User: Which surface of the target does this minibinder cover? The target is a phosphoribosyltransferase domain-containing protein from Salipaludibacillus.

Target: MPVQHRALYTYTPFLQEVIARFKYRGDAEIARLFSGDLKKASRELGHIDIVTVIPLMEERLWERGFNQGLLLAEKFPYVELLERTGAAEKQSKRHRQARIEALDGVFQLTEKGMNVSYDGKRILLIDDIYTTGATLHAAASVFYTNGAKEIFGLTVARATGSLKKTFNT

Starting binder: MKEEEIKEIRKEIKRLLRIILANNREPGGFDEDGNRYPYGNYLTKEELEKLEKKALELIDILLKML

The predicted pose of the binder on its target:
Amino acid sequence: MPVQHRALYTYTPFLQEVIARFKYRGDAEIARLFSGDLKKASRELGHIDIVTVIPLMEERLWERGFNQGLLLAEKFPYVELLERTGAAEKQSKRHRQARIEALDGVFQLTEKGMNVSYDGKRILLIDDIYTTGATLHAAASVFYTNGAKEIFGLTVARATGSLKKTFNT
Amino acid sequence: MKEEEIKEIRKEIKRLLRIILANNREPGGFDEDGNRYPYGNYLTKEELEKLEKKALELIDILLKML
């Protein structure tokens, strides 16, 4: 189940410091810098039929104080098509230490998402950080099962070596 | 006046972030015109650190004003 992924930036210590400063107080204008960059980068993907966002865990939303995923996608005509399953929340707690298996069945279509036709569609997924790609692949699996043609992923950052270990699972 | 000062601080933060983050683009990334450019830095380490320090200082000032 392929996902054509692009990240704008390497997730560096500086970018981590910037994100940490906006984590709980959030300045929408700074977040809009990233959404503008994502919109510009999307031009290189060709035609996109549907744009959606990877849903944030409630735990991450509480920690951050705002939903960065929705702000990142604000320049797109996005639709919220995915939600995390109840099993995903339970699995996420247990499997942060266990790695990859936790992501099977993590996402399902929202009620709105069940009323959309995916057959033959090219779908863009927006997220903040790419690490192993497991999140994007779990989301893509839902859309491929429903007949999607191609899945693209755009993220602000890609975590490298040591940061990759920090965010893995 | 405070509102205009806040606006100018945000504008300068955005300007600095654009310069700094251009040095951290992923290999295979694209510039504003769609041109591919290599992973790497345009600036010396010293120049980059100066800009990063300035950006974080302005962010901290902005957050105190809000």

Expert: It covers the target's helical stretches from F14 to E44, plus the neighboring strand and loop from R6 to T12, using two helices and their connecting loop. Every structure and binding outcome here is computed, with nothing measured. Swaps are made in the template, the best binder so far, and carry forward only when predicted to improve it.

User: If the template acquires E26D, which way does binding move?

Expert: Probably nowhere. Binder loop residue E26 lies along target A7, Y9 and R158 and hydrogen-bonds to L8 and T10. The shorter aspartate holds none of these, and binder N24 loses its backbone bond to target T10, so the contacts don't explain the tie.

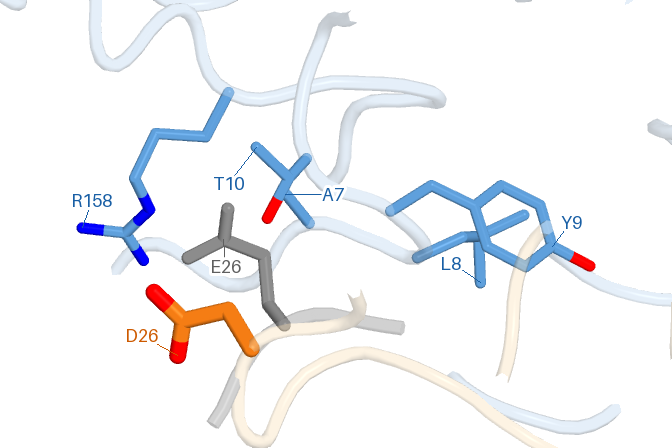
E26D near target A7 to T10 and R158, with the old side chain gray, the new one orange and target residues blue. Only one of the repeated predictions is pictured each time, with dashes for its possible hydrogen bonds; the text follows the consensus of the predictions, so the two can differ.

User: Does I20K+E52N+L56I improve, impair or maintain binding?

Expert: It likely impairs it. All three helix positions still touch target F14, and binder 56 keeps target E17 and R21. A charged lysine may suit the aromatic F14 poorly, but no swap is isolated.

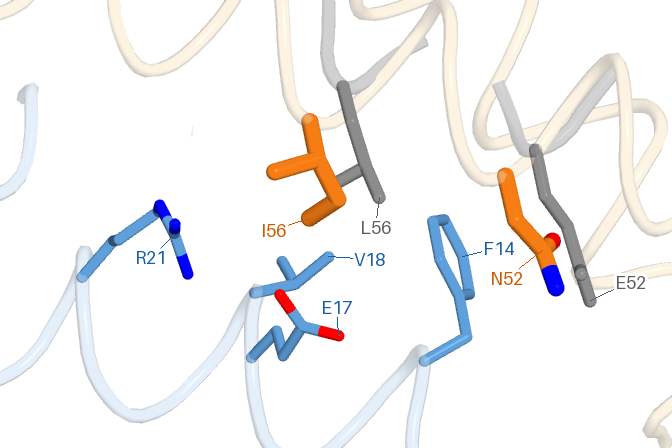
L56I and E52N beside target F14, E17, V18 and R21.

User: Would R18F+Y39H+L66R bind less well than the template?

Expert: No, about as well, by prediction. On the first helix, F18 gives up contact with target L33 and a salt bridge to D37, but also removes a positive charge near target K40, perhaps compensating. In the binder's loops, position 39 stays uninvolved and R66 only grazes target R25 and D27.

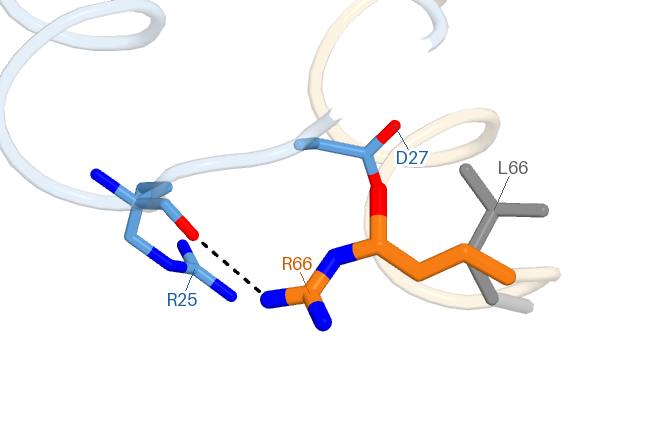
L66R near target R25 and D27, with the old binder overlaid on the new pose.

User: Is E26R predicted to be the better binder?

Expert: No, comparable. Arginine loses the same contacts as aspartate, suggesting that this template depends little on them.

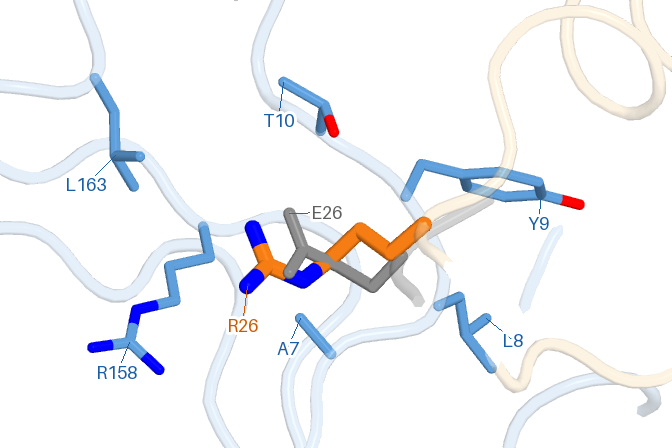
E26R near target A7 to T10 and R158.

User: Suppose the template takes L17R. Where does binding go?

Expert: Sharply downward, most likely. On the first helix, L17 rests against target F14 and L33; with arginine, the binder has no reliable predicted placement. Burying a charge in that hydrophobic patch is the probable cause.

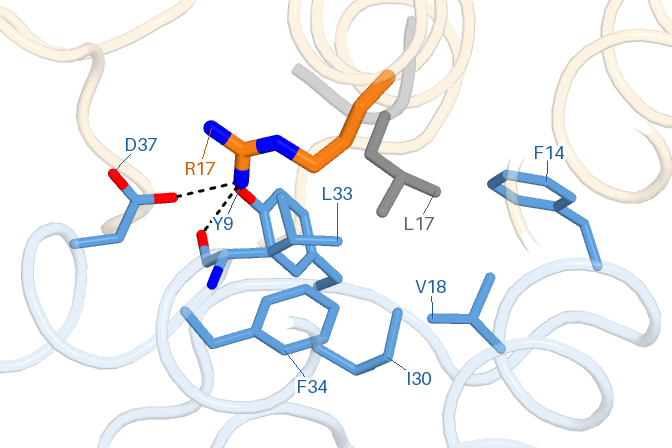
L17R among target F14, V18, I30, L33 and F34.

User: What is the estimate for N24Q?

Expert: It likely improves binding, and becomes the template. Binder loop residue N24 touches target T12 and bonds backbone to backbone with T10. Glutamine keeps this and adds hydrogen bonds to both threonines, plausibly because its amide reaches farther. Binder F30 also meets target A41.

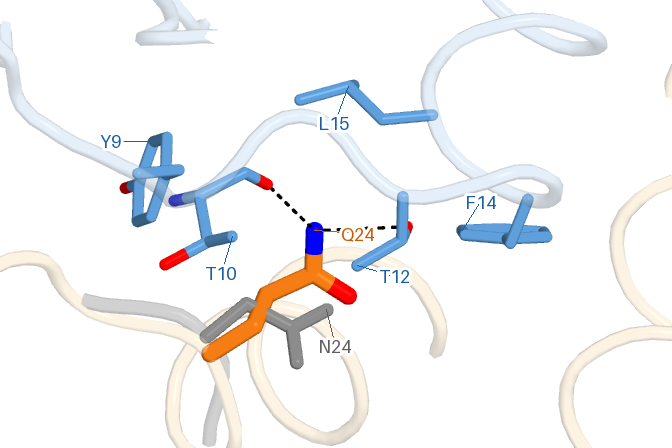
N24Q beside target Y9, T10 and T12.

User: Would R10H+K14I+L56H bind less well?

Expert: Yes, far less well in the prediction. On the first helix, H10 trades a salt bridge with target D27 for a hydrogen bond, and I14 loses the salt bridge to target E29 and contact with I30. On the second, H56 loses target R21. Weaker charge pairing and packing may both contribute.

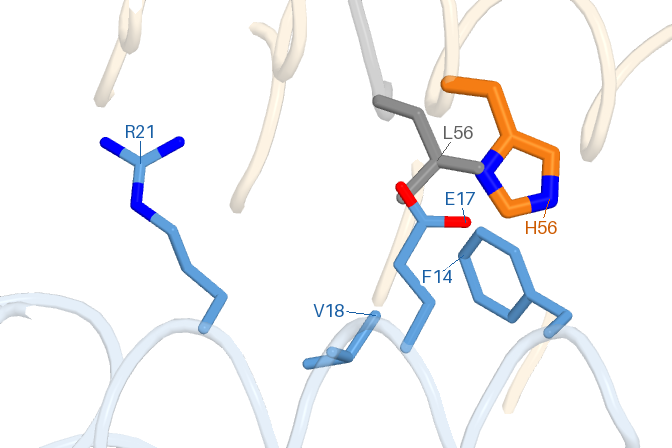
L56H beside target F14, E17, V18 and R21.

User: Does L63M come out ahead?

Expert: No, it is predicted comparable. Near the second helix's end, methionine lies against target R21 and R25 as leucine does. Either can presumably cover the arginines' nonpolar stems.

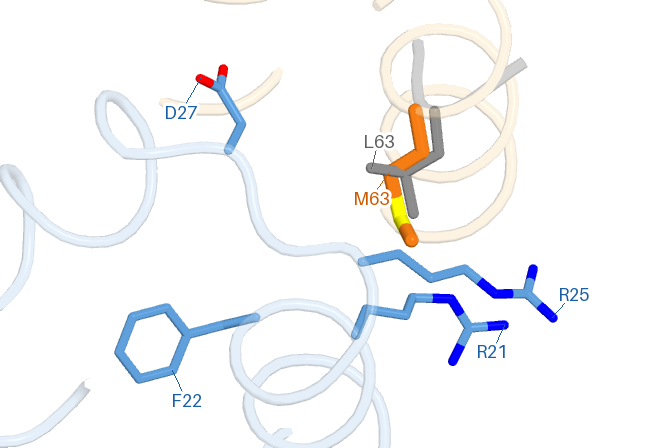
L63M near target R21, F22, R25 and D27.

User: With N23H+N35R+I59M, which direction does binding take?

Expert: Upward, most likely, so this becomes the template. On the second helix, position 59 keeps target R21 and exchanges F22 for V18, which binder L17 now touches too. Binder 23 and 35 make no lasting contact before or after, and binder R36 loses a salt bridge to target E44. Flexible methionine may fit better, but the credit belongs to the set.

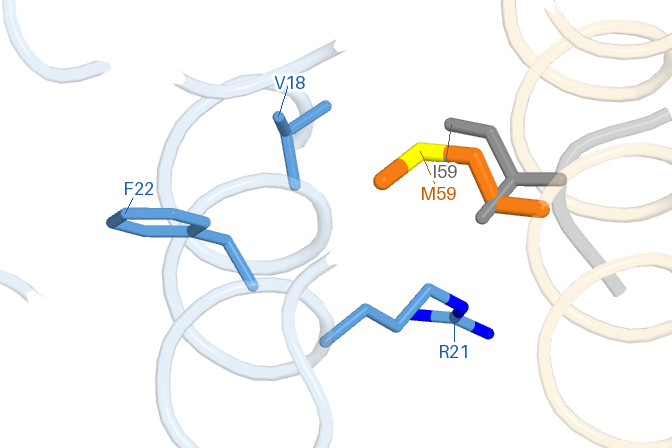
I59M beside target V18, R21 and F22.

User: On this template, does L63M help, hurt or maintain binding?

Expert: It likely maintains it. Methionine keeps target R21 and R25, dropping a backbone hydrogen bond to R25 at no evident cost.

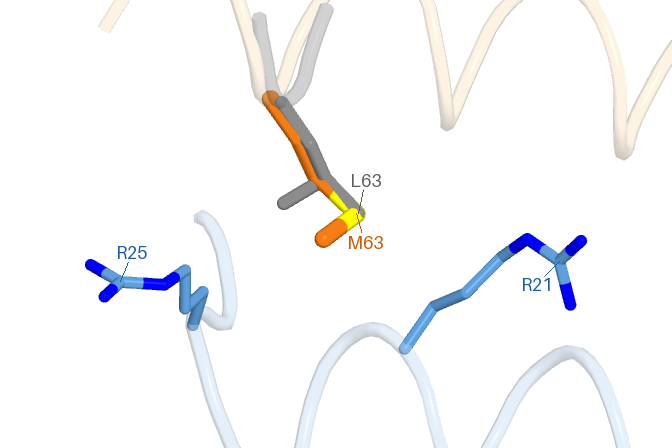
L63M against target R21 and R25.

User: Would E32K+Y39D+L63M be a weaker binder?

Expert: No, it should bind about as well. In the binder's loop, 32 goes from no firm contact to brushing target R6 and E44, while 39 stays uninvolved. M63 keeps only target R25. These positions appear tolerant.

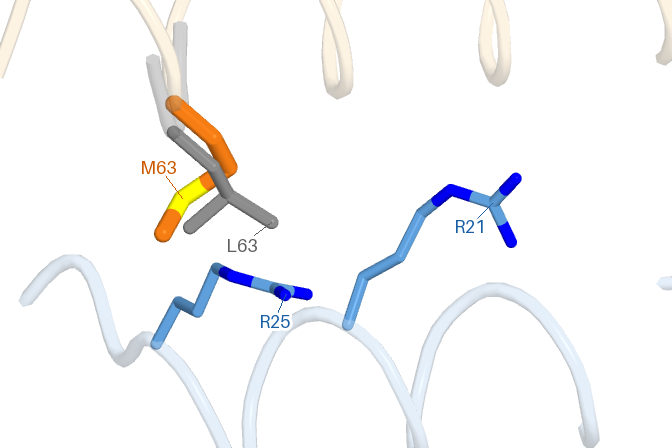
L63M near target R21 and R25.

User: Is L66E predicted to bind better?

Expert: No, similarly. The binder's terminal leucine touches target D27, and glutamate puts a like charge there instead. A mobile chain end may soften the repulsion.

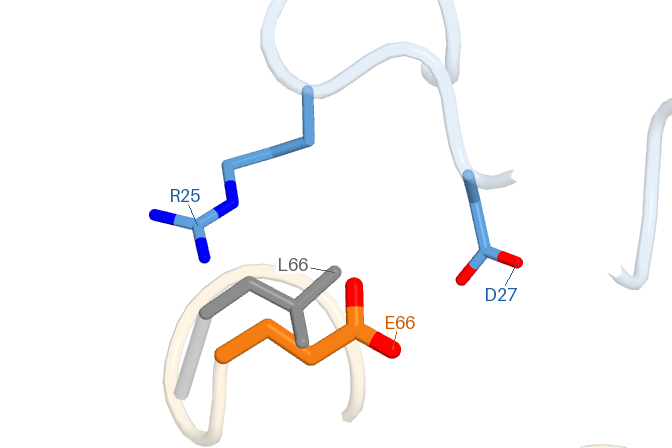
L66E near target R25 and D27.

User: If the template gains E26M, how does binding shift?

Expert: It probably stays flat. Methionine loses target R158 and the hydrogen bond to T10, but still lies along A7 to T10. The backbone bond to target L8, which needs no particular side chain, survives.

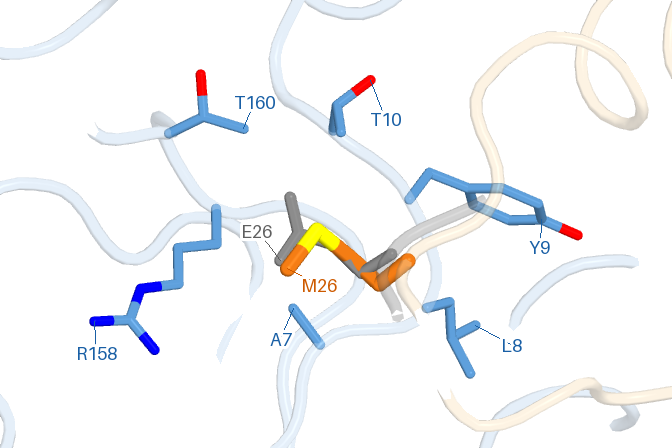
E26M along target A7 to T10 and R158.

User: What effect is expected from R25V+E26M+L63M?

Expert: It likely maintains binding. In the binder's loop, valine touches target Y9 as arginine does, so charge seems unnecessary there. M26 still follows target A7 to T10, now reaching T160 instead of R158, and M63 keeps target R21 and R25.

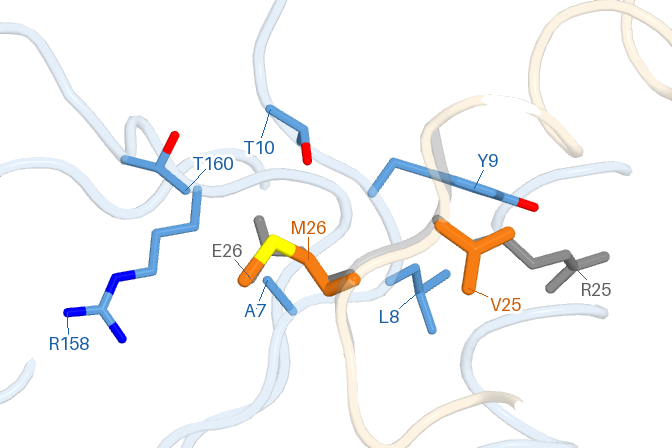
E26M and R25V near target A7 to T10, R158 and T160.

User: Would R25V+E26M+R36G fall short of the template?

Expert: No, it is modelled as level. V25 keeps target Y9, and M26 keeps its neighbors, including target R158, though not the hydrogen bond to T10. Binder loop residue R36 has no stable contact for glycine to lose.

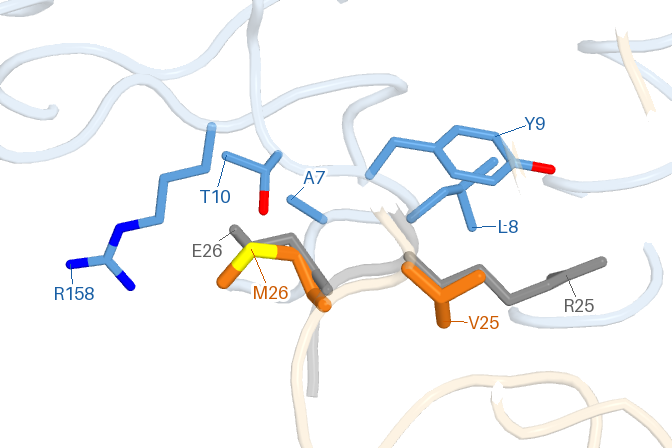
E26M and R25V along target A7 to T10 and R158.

User: Is G29E+E32K+L63M the better binder?

Expert: No, predicted comparable. In the binder's loop, 29 loses only a faint touch on target A7 and A41, and 32 stays uninvolved. M63 retains target R25 but loses R21 and the backbone bond, apparently a tolerable loss.

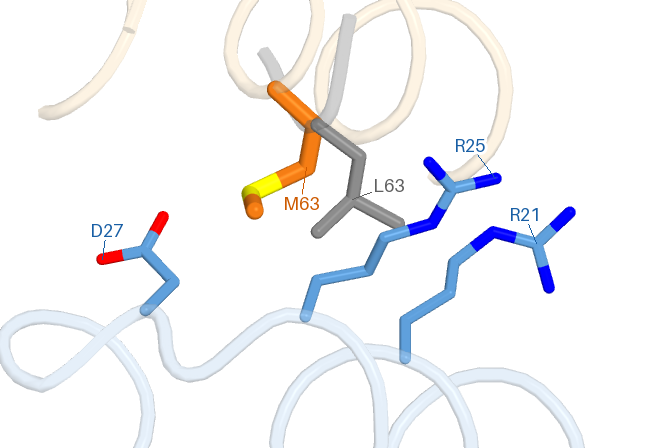
L63M near target R21, R25 and D27.

User: Were the template to take L21F+D31S+E52Q, where would binding go?

Expert: Far downward, most likely. On the first helix, L21 sits against target Y9 and F34; phenylalanine also reaches F14 and L15. Meanwhile, binder Q24 loses a hydrogen bond to target T10, and binder L17 loses target V18. S31 removes a like charge near target E44, and Q52 still touches target F14. The bulky ring may push its neighbors out of position, though it isn't tested alone.

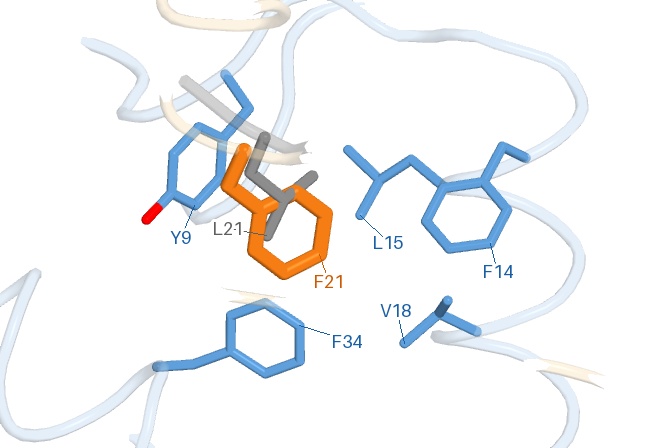
L21F among target Y9, F14, L15, V18 and F34.

User: Which design is best overall?

Expert: The one carrying N23H+N24Q+N35R+I59M, predicted to bind far better than the start, with a confidently modelled interface.

Its sequence: MKEEEIKEIRKEIKRLLRIILAHQREPGGFDEDGRRYPYGNYLTKEELEKLEKKALELMDILLKML

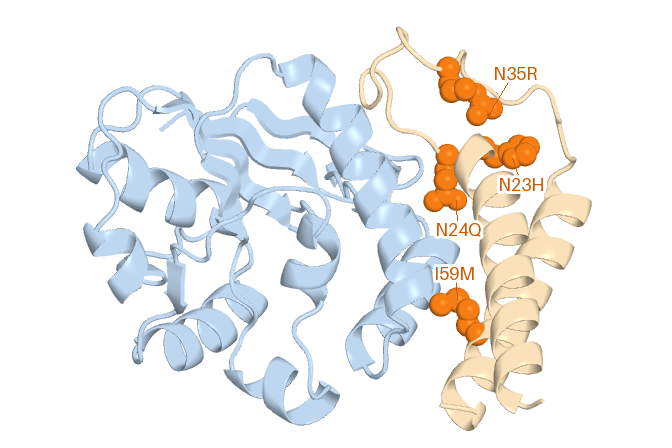
The whole complex, with the target pale blue, the binder pale orange and side chains that differ from the start as orange spheres.

User: What does this target want from a binder?

Expert: The predictions favor a nonpolar center over target Y9, F14, V18, L33 and F34, supplied by binder L17, I20, L21, L56 and M59. At the edge, they favor glutamine at binder 24, hydrogen-bonding to target T10 and T12. Binder R10 and K14 pair with target D27 and E29 and seem worth keeping, though their evidence comes from a combined design. Binder 25, 26, 63 and 66 touch the target but tolerate the swaps tried.

The predictions argue most clearly against arginine at binder 17. More tentatively, since these come with other swaps, they disfavor lysine at 20, a bulky ring at 21 and replacing the leucine at 56.